Antibody Fv variants against a DUF5880 domain-containing protein

Target, DUF5880 domain-containing protein: MNKAILIREKFGDVVEIDLDISPHKNEIFKIVEGRQTFIGQWPDIDVVIMKPEDGKVKNENTLPPPFDTEDVYGKILLVRMDEHSEPQDFTLEEFKSFCLRHKRLPV

Starting Fv, with heavy (H:) and light (L:) chains each numbered sequentially: VH: QVQLVQSGAEVKKPGASVKVSCKAFGYTSPFLAIHWVRQAPGQGLEWVGWINIYWGDTNYAQKFQGRVTMTRDTSISTAYMELSRLRSDDTAVYYCARAVVAMNLFFIWGQGTMVTVSS VL: DIQMTQSPSSVSASVGDRVTIACRASESIWTYLNWYQQRPGKAPQLLIYAASQLYSGVPSRFSGSGSGTDFTLTINSLQPEDFATYYCQQDFKFPLTFGGGTKLEIK

The two are predicted to dock like this:
């Protein structure tokens, strides 16, 4: 099990969860409430970004660039991956730090 | 150590099909994608498409749409690429490469499979 | 589709030289640019990701820079093992596309 970040639809509803990717548990489907698809990734922190294919409710939270320009529907799941394609911990503290760096660009 | 092992070289006639395998040793993840990239003799790299081994989702470059089929067997962690209606300009080395879905960064490559199409 | 243009197509250089290779994208790809080295008869190997991030185990004489549309790979103090073909690749949008390659030959 690894720490991951779940961004729910209501503004500011960002939580750290324990993610189990065991093949038979289908946890990602349950967490994002539907078949997952990918928005993209941030390669500098090795984080992939998932959402449901058919999300119904607009997510009021804005993702850091370059994913800040399009509306996202449904819950958003963030998972860190290592170079061997294995999930690694991604904590709420790390995500907050990443967001601050992007909103406060180096002068 | 090599973590992707591909099937051996193939010689085919125009109009035939070829199926290349790529076995991913020691790891299966819902985030594992196998990409296929080809290289004609003396030429550059060309992306063919990808498959997610866990869910079976695929994405093909438009050039190959309708001629390529990517499949997998999760019980043996193996991805397959089948290319039909072969022509001489399909002669190339076909590589599989491992990526995290959405990252599309090719850390690990198979050894390549030479496919020769000649009459 | 995002077209990737590499220059030069080949370069002849001596051991110890500094070599730069350019890659241009037809539209902004932010920093979603990777560099690969391919030795004759071998599969490509990752050198640099996210435009400037050195992949684990790659010698520090390799460096990458750029963002948006213009990128460079630099090899400081060229070594005998560096004679290979180099490819840039964008991973911002599908279809994934490669530059045409730059062949580095010994003078």
């Amino acid at each position: 099990m690894n720490k991951a970040i779940l961004i729910r639809e209501k503004f500011g509803d960002v939580v750290e969860i324990d993610l189990d990717i065991s093949p038979h548990k289908n946890e990602i489907f349950k967490i994002v409430e539907g078949r997952q698809t990918f928005i993209g990734q941030w390669p500098d922190i090795d984080v992939v970004i998932m959402k449901p294919e058919d999300g119904k409710v607009k997510n009021e939270n804005t993702l850091p660039p370059p994913f800040d320009t399009e509306d996202v529907y449904g819950k958003i799941l963030l998972v860190r991956m290592d170079e061997h394609s294995e999930p690694q911990d991604f904590t709420l503290e790390e995500f907050k730090s990443f967001c601050l760096r992007h909103k406060r660009l180096p002068v | 150590q090599v973590q992707l092992v591909q099937s051996g070289a193939e010689v085919k006639k125009p109009g035939a099909s070829v199926k290349v395998s790529c076995k991913a040793f020691g790891y299966t993840s819902p985030f594992l994608a196998i990409h296929w990239v080809r290289q004609a003799p003396g030429q550059g790299l060309e992306w063919v498409g990808w498959i997610n081994i866990y869910w079976g989702d695929t994405n093909y470059a438009q050039k190959f749409q309708g001629r390529v089929t990517m499949t997998r067997d999760t019980s043996i962690s193996t991805a397959y690429m089948e290319l039909s209606r072969l022509r001489s300009d399909d002669t190339a080395v076909y590589y599989c490469a491992r990526a995290v879905v959405a990252m599309n960064l090719f850390f690990i490559w198979g050894q390549g499979t030479m496919v020769t199409v000649s009459s | 589709d995002i077209q990737m243009t590499q220059s030069p197509s080949s370069v002849s250089a001596s051991v110890g030289d500094r070599v730069t290779i350019a890659c241009r994208a037809s539209e902004s790809i932010w920093t979603y640019l990777n560099w690969y080295q391919q030795r004759p008869g071998k599969a490509p190997q990752l050198l640099i990701y996210a435009a400037s991030q050195l992949y684990s185990g790659v010698p520090s004489r390799f460096s990458g820079s750029g963002s948006g549309t213009d990128f460079t790979l630099t090899i400081n103090s060229l070594q005998p093992e560096d004679f290979a073909t180099y490819y840039c690749q964008q991973d911002f949008k599908f279809p994934l596309t490669f530059g045409g390659g730059t062949k580095l030959e010994i003078k």

Every structure and binding outcome described here is computed rather than measured.

The first variant carries H:p.Ala99Gln in CDR-H3. The starting Fv cannot be placed reliably on the target, so the alanine has no assignable contacts. The substitution is predicted to be deleterious, and the starting Fv remains the parent sequence. The variant's placement is also uncertain, leaving the result unexplained.

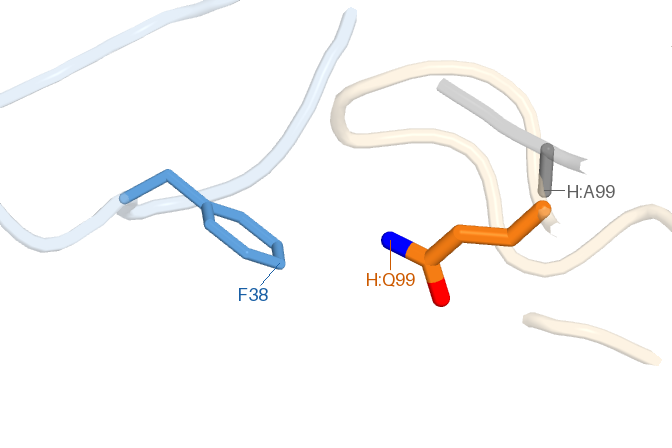
H:p.Ala99Gln with target Phe38, showing the old side chain in gray, the new one in orange and the target in blue. Here and below, any dashes link polar atoms that lie close in one sampled model; the description keeps to bonds found in a majority of the models.

H:p.Trp55Ser replaces a CDR-H2 tryptophan whose contacts are likewise unknown. Predicted binding is stronger, and this variant becomes the parent sequence. The complex now has a defined arrangement, in which H:Ser55 only grazes target Arg35. The benefit probably comes from removing an obstructive ring, since the serine itself does so little.

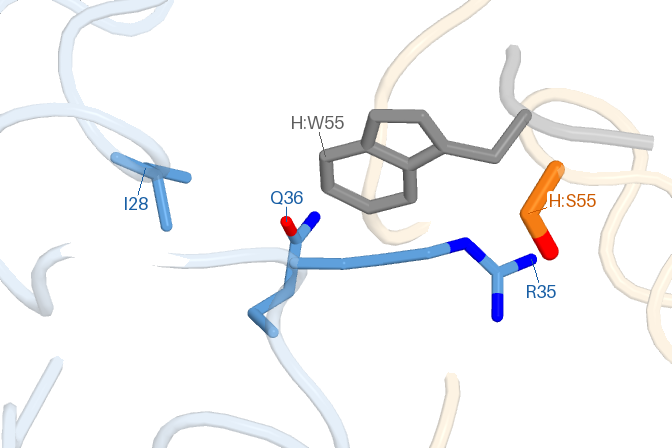
H:p.Trp55Ser with target Ile28, Arg35 and Gln36.

In CDR-L2, L:p.Gln53Arg changes a glutamine that makes no consistent contact with the target. It is expected to enhance affinity and is carried forward. The arginine forms a salt bridge with target Asp46, rests against Asp44 and hydrogen-bonds to the backbone of Pro43 and Asp44. Its length and positive charge appear to suit this acidic stretch.

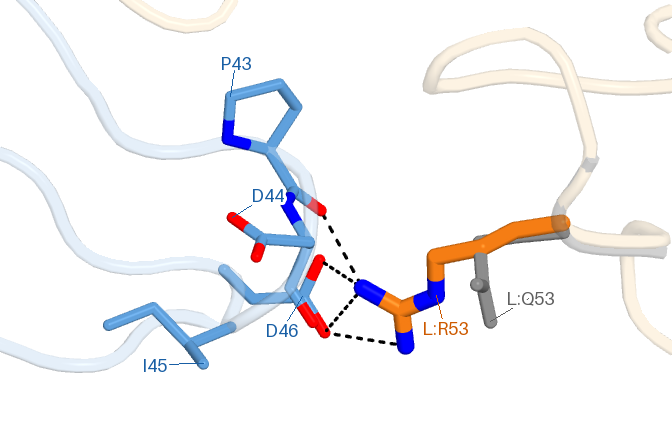
L:p.Gln53Arg with target Pro43, Asp44, Ile45 and Asp46.

H:p.Leu32His alters a CDR-H1 leucine that just brushes target Ser85. The variant greatly underperforms in silico and is dropped. No reliable binding mode emerges. So slight a contact does not explain the loss, though the leucine may support the loop in a way that polar histidine cannot.

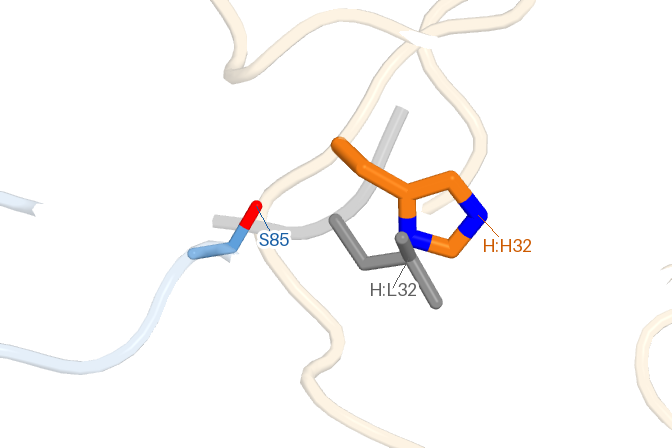
H:p.Leu32His with target Ser85.

At the base of CDR-H3, H:p.Arg98Thr replaces an arginine lying against target His84. Predicted binding is much weaker, so the arginine stays. The variant has no well-defined position on the target. Threonine is probably too short to reach that histidine, and may also change how the loop is supported.

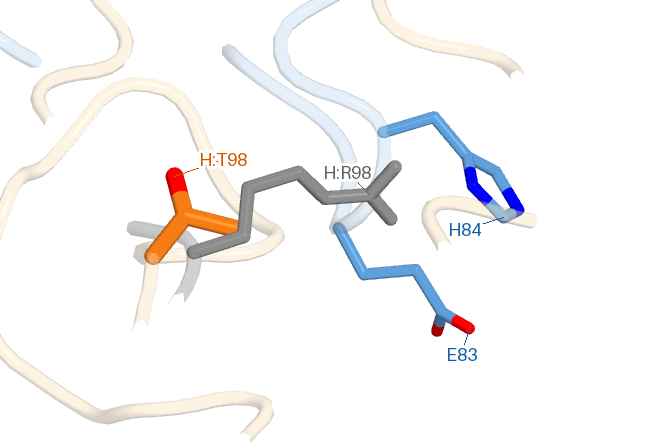
H:p.Arg98Thr laid onto the pose of the parent sequence, with target Glu83 and His84.

H:p.Met103Phe changes a CDR-H3 methionine nestled against target Gln41, Asp46 and Val48. It is predicted to be strongly deleterious and is not kept. The new residue still touches target Gln41 and Asp46 and adds a backbone hydrogen bond to Gln41, but both it and H:Phe31 lose contact with target Val48. A rigid ring may fit poorly where flexible methionine can adapt.

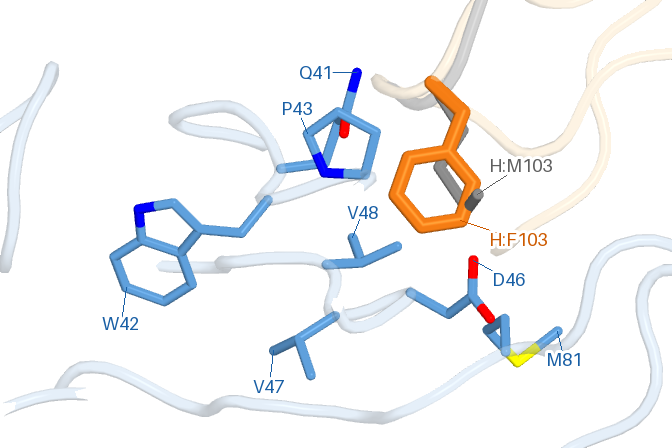
H:p.Met103Phe with target Gln41, Asp46, Val48 and Met81.

In the same loop, H:p.Val100Leu lengthens a valine that contacts target Met81 and Ser85. This is expected to reduce affinity sharply, and the parent sequence stands. Leucine keeps target Ser85 but loses Met81. Also gone are the hydrogen bond from H:Ser29 to target Ser85 and the packing of H:Phe31 and H:Tyr54 against target Val48 and Pro23, respectively. The extra bulk seems to displace neighboring loops.

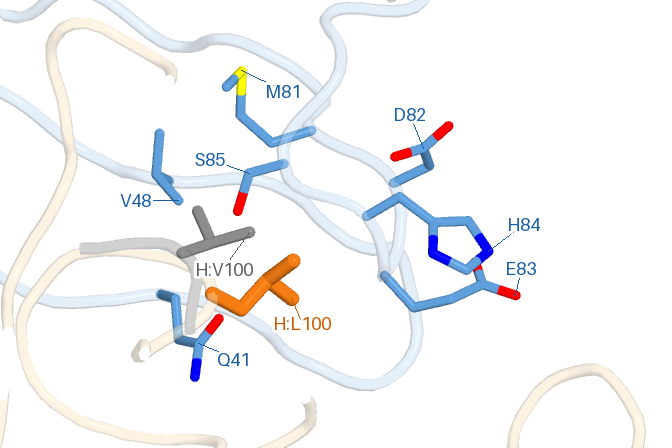
H:p.Val100Leu with target Val48, Met81, His84 and Ser85.

L:p.Tyr32Ile replaces a CDR-L1 tyrosine that hydrogen-bonds to the backbone of target Gln41 and lies against Gln41, Pro43 and Pro66. Predicted binding is far weaker, and tyrosine is retained. The variant's complex is too uncertain to read contacts from. Isoleucine has neither the hydroxyl nor the flat ring, and either loss could matter.

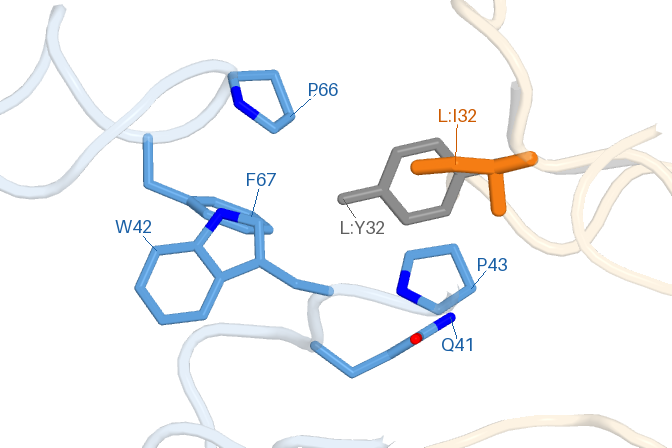
L:p.Tyr32Ile laid onto the pose of the parent sequence, with target Gln41, Pro43 and Pro66.

H:p.Ser29Thr adds a methyl group to a CDR-H1 serine that hydrogen-bonds to the backbone of target Ser85. The variant underperforms by a wide margin in silico and is set aside. Threonine touches target Ile21 and L:Tyr49 gains contact with target Glu83, but the hydrogen bond disappears and H:Phe31 leaves target Val48. The branched side chain may shift CDR-H1 out of position.

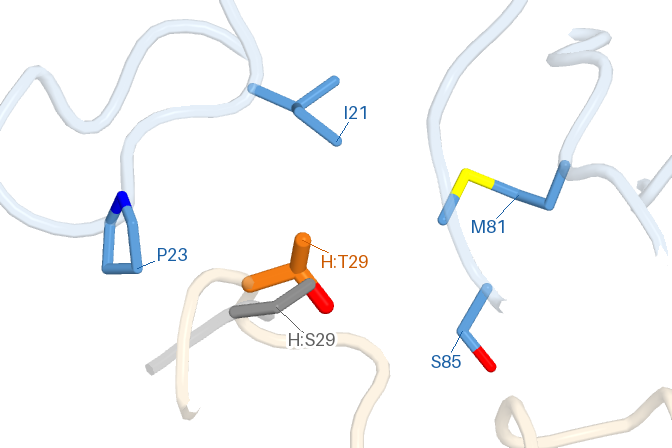
H:p.Ser29Thr with target Ile21, Pro23, Met81 and Ser85.

H:p.Phe31Thr changes the CDR-H1 phenylalanine seated among target Ile21, Ile28, Phe38, Val48, Met50, Val79 and Met81. It is expected to reduce affinity greatly and is not adopted. The Fv can no longer be placed with confidence. A small, partly polar side chain would probably leave much of this hydrophobic pocket empty.

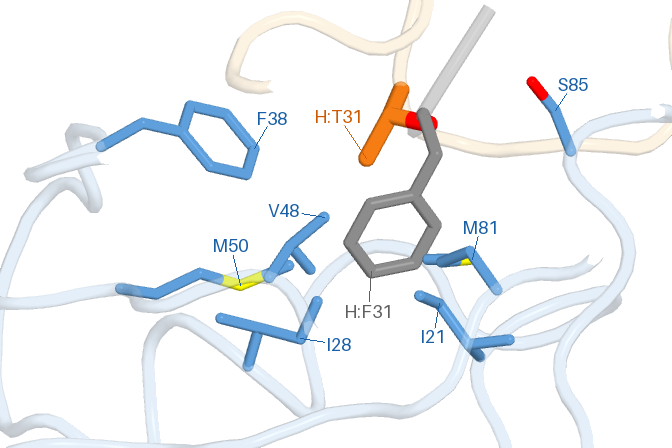
H:p.Phe31Thr with target Ile21, Ile28, Phe38, Val48, Met50 and Met81.

In CDR-L1, L:p.Trp30Val replaces a tryptophan resting on target Pro65 and Pro66. The substitution is predicted to be highly deleterious, leaving the parent sequence unchanged. Valine makes only glancing contact with target Pro66 and may be too small to cover this nonpolar loop surface.

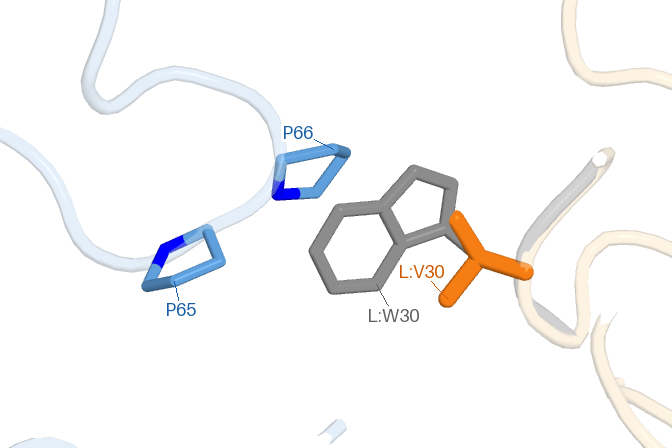
L:p.Trp30Val with target Pro65 and Pro66.

H:p.Phe31His puts a different ring in place of the phenylalanine that contacts target Phe38, Val48 and their hydrophobic neighbors. Predicted binding is much weaker, so phenylalanine stays. As with threonine, no dependable arrangement is found. Together, these variants suggest that a ring alone is insufficient and that the pocket prefers a large, nonpolar occupant.

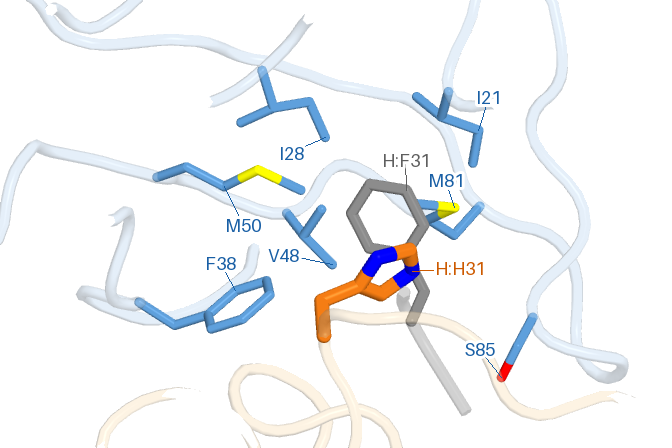
H:p.Phe31His with target Ile21, Ile28, Phe38, Val48, Met50 and Met81.

H:p.Met103His revisits the methionine that touches target Gln41, Asp46 and Val48. The variant underperforms in silico and is not carried forward. Histidine keeps those partners, adds a backbone hydrogen bond to target Gln41 and bonds to the backbone of target Met81. Elsewhere, H:Phe107 moves from target Glu83 to His84, L:Tyr49 meets target Glu83, L:Tyr55 meets target His84, and H:Ser29 loses its hydrogen bond. Both rings tried here disturb a CDR-H1 contact, suggesting that methionine's flexibility is worth more than added hydrogen bonds.

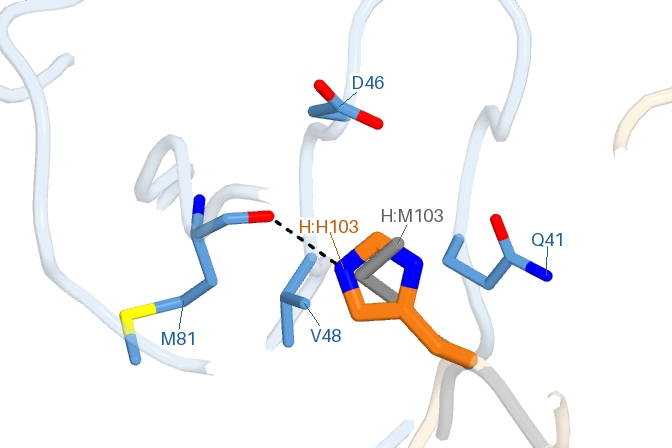
H:p.Met103His with target Gln41, Asp46, Val48 and Met81.

H:p.Leu105Arg changes a CDR-H3 leucine with no persistent target contact. Predicted binding is far stronger, and the variant becomes the parent sequence. The arginine forms a salt bridge with target Asp46, while H:Met103 gains contact with target Met81 and L:Asp91 hydrogen-bonds to target Gln41. Another positive charge at the acidic patch probably helps seat the surrounding loops as well.

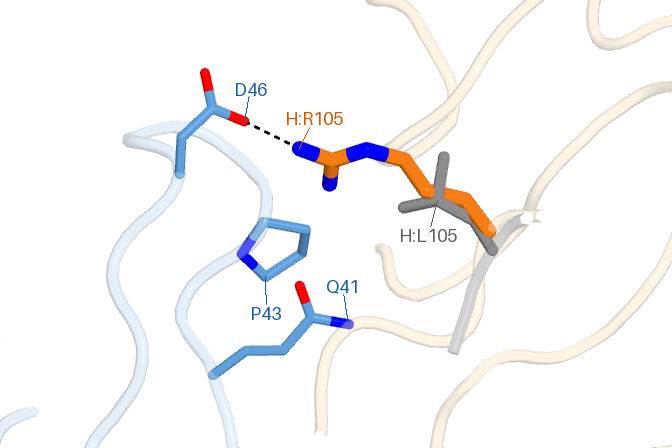
H:p.Leu105Arg with target Gln41, Pro43 and Asp46.

L:p.Trp30Ile replaces the CDR-L1 tryptophan, which now touches target Val107 as well as Pro65 and Pro66. It is predicted to be neutral, and tryptophan is kept. Isoleucine retains only target Pro66, and L:Ser56 gains a backbone hydrogen bond to target Glu83. Isoleucine may be just large enough to pack where valine falls short, although the parent sequence differs between those variants, so size cannot be singled out.

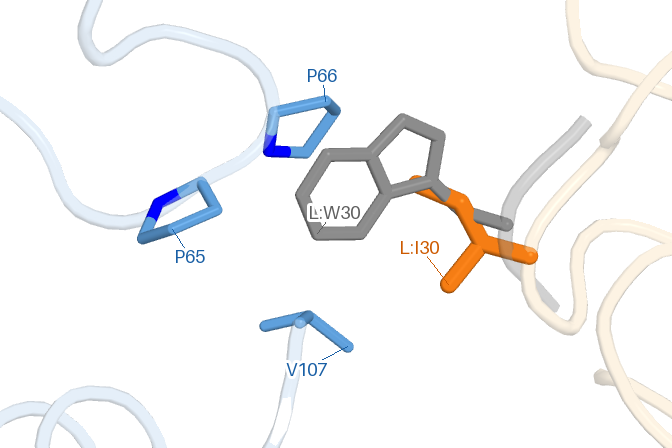
L:p.Trp30Ile with target Pro65, Pro66 and Val107.

L:p.Trp30Phe exchanges the same tryptophan, against target Pro65, Pro66 and Val107, for a smaller aromatic residue. Predicted binding is about the same, and the parent sequence stands. Phenylalanine also keeps only target Pro66, while H:Phe31 gains a backbone hydrogen bond to target Ser85. Across the side chains tried here, firm contact with target Pro66 seems to matter more than aromaticity.

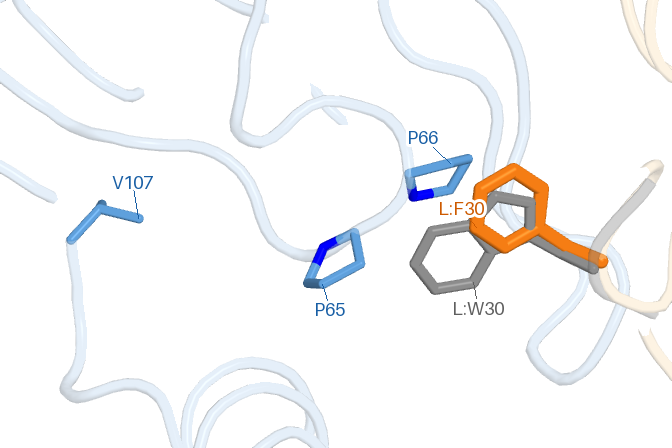
L:p.Trp30Phe with target Pro65, Pro66 and Val107.

The best design overall carries H:p.Trp55Ser/H:p.Leu105Arg/L:p.Gln53Arg. Its interface is confidently modelled, and its predicted binding is far stronger than that of the starting Fv.

Final sequence: VH: QVQLVQSGAEVKKPGASVKVSCKAFGYTSPFLAIHWVRQAPGQGLEWVGWINIYSGDTNYAQKFQGRVTMTRDTSISTAYMELSRLRSDDTAVYYCARAVVAMNRFFIWGQGTMVTVSS VL: DIQMTQSPSSVSASVGDRVTIACRASESIWTYLNWYQQRPGKAPQLLIYAASRLYSGVPSRFSGSGSGTDFTLTINSLQPEDFATYYCQQDFKFPLTFGGGTKLEIK

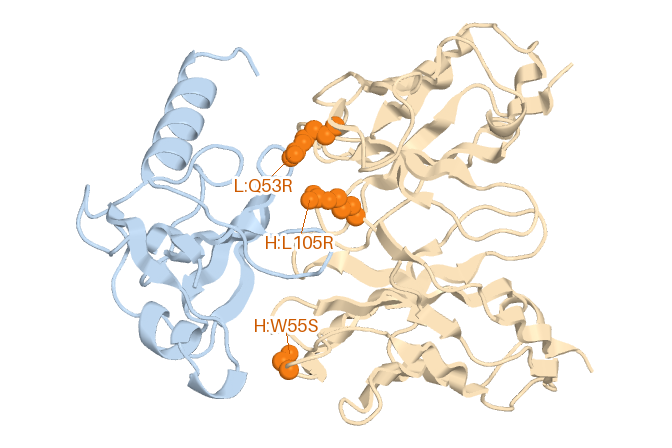
The whole final complex, with the target in pale blue, the binder in pale orange and the side chains that differ from the start as orange spheres.

The predictions favor a binder that combines positive charge at the target's acidic patch with closely fitted nonpolar packing. Arginines at L:53 and H:105 both pair with target Asp46, and L:Arg53 also engages the adjacent backbone. H:Phe31 supplies a large nonpolar ring for the pocket around target Phe38, Val48, Met50 and Met81, supported by compact H:Val100 and flexible H:Met103. L:Tyr32 offers both a ring and a hydrogen bond at target Gln41, while L:30 appears to need a hydrophobic side chain that reaches target Pro66, whether tryptophan, phenylalanine or isoleucine. In the final model, H:Ser29 and H:Arg98 hydrogen-bond to the backbone of target Ser85 and His84, respectively. H:Asp57 also pairs with target Arg35, though no variant tests its contribution.

The predictions prefer serine to tryptophan at H:55. They disfavor smaller polar residues at H:31, rings at H:103, leucine at H:100, threonine at H:29 or H:98, isoleucine at L:32 and valine at L:30, along with histidine at H:32 and glutamine at H:99 for less clear reasons. Above all, they favor preserving the fit of CDR-H1, since variants that separate H:Phe31 from target Val48 or break the H:Ser29 hydrogen bond have weaker predicted binding even when they gain contacts elsewhere.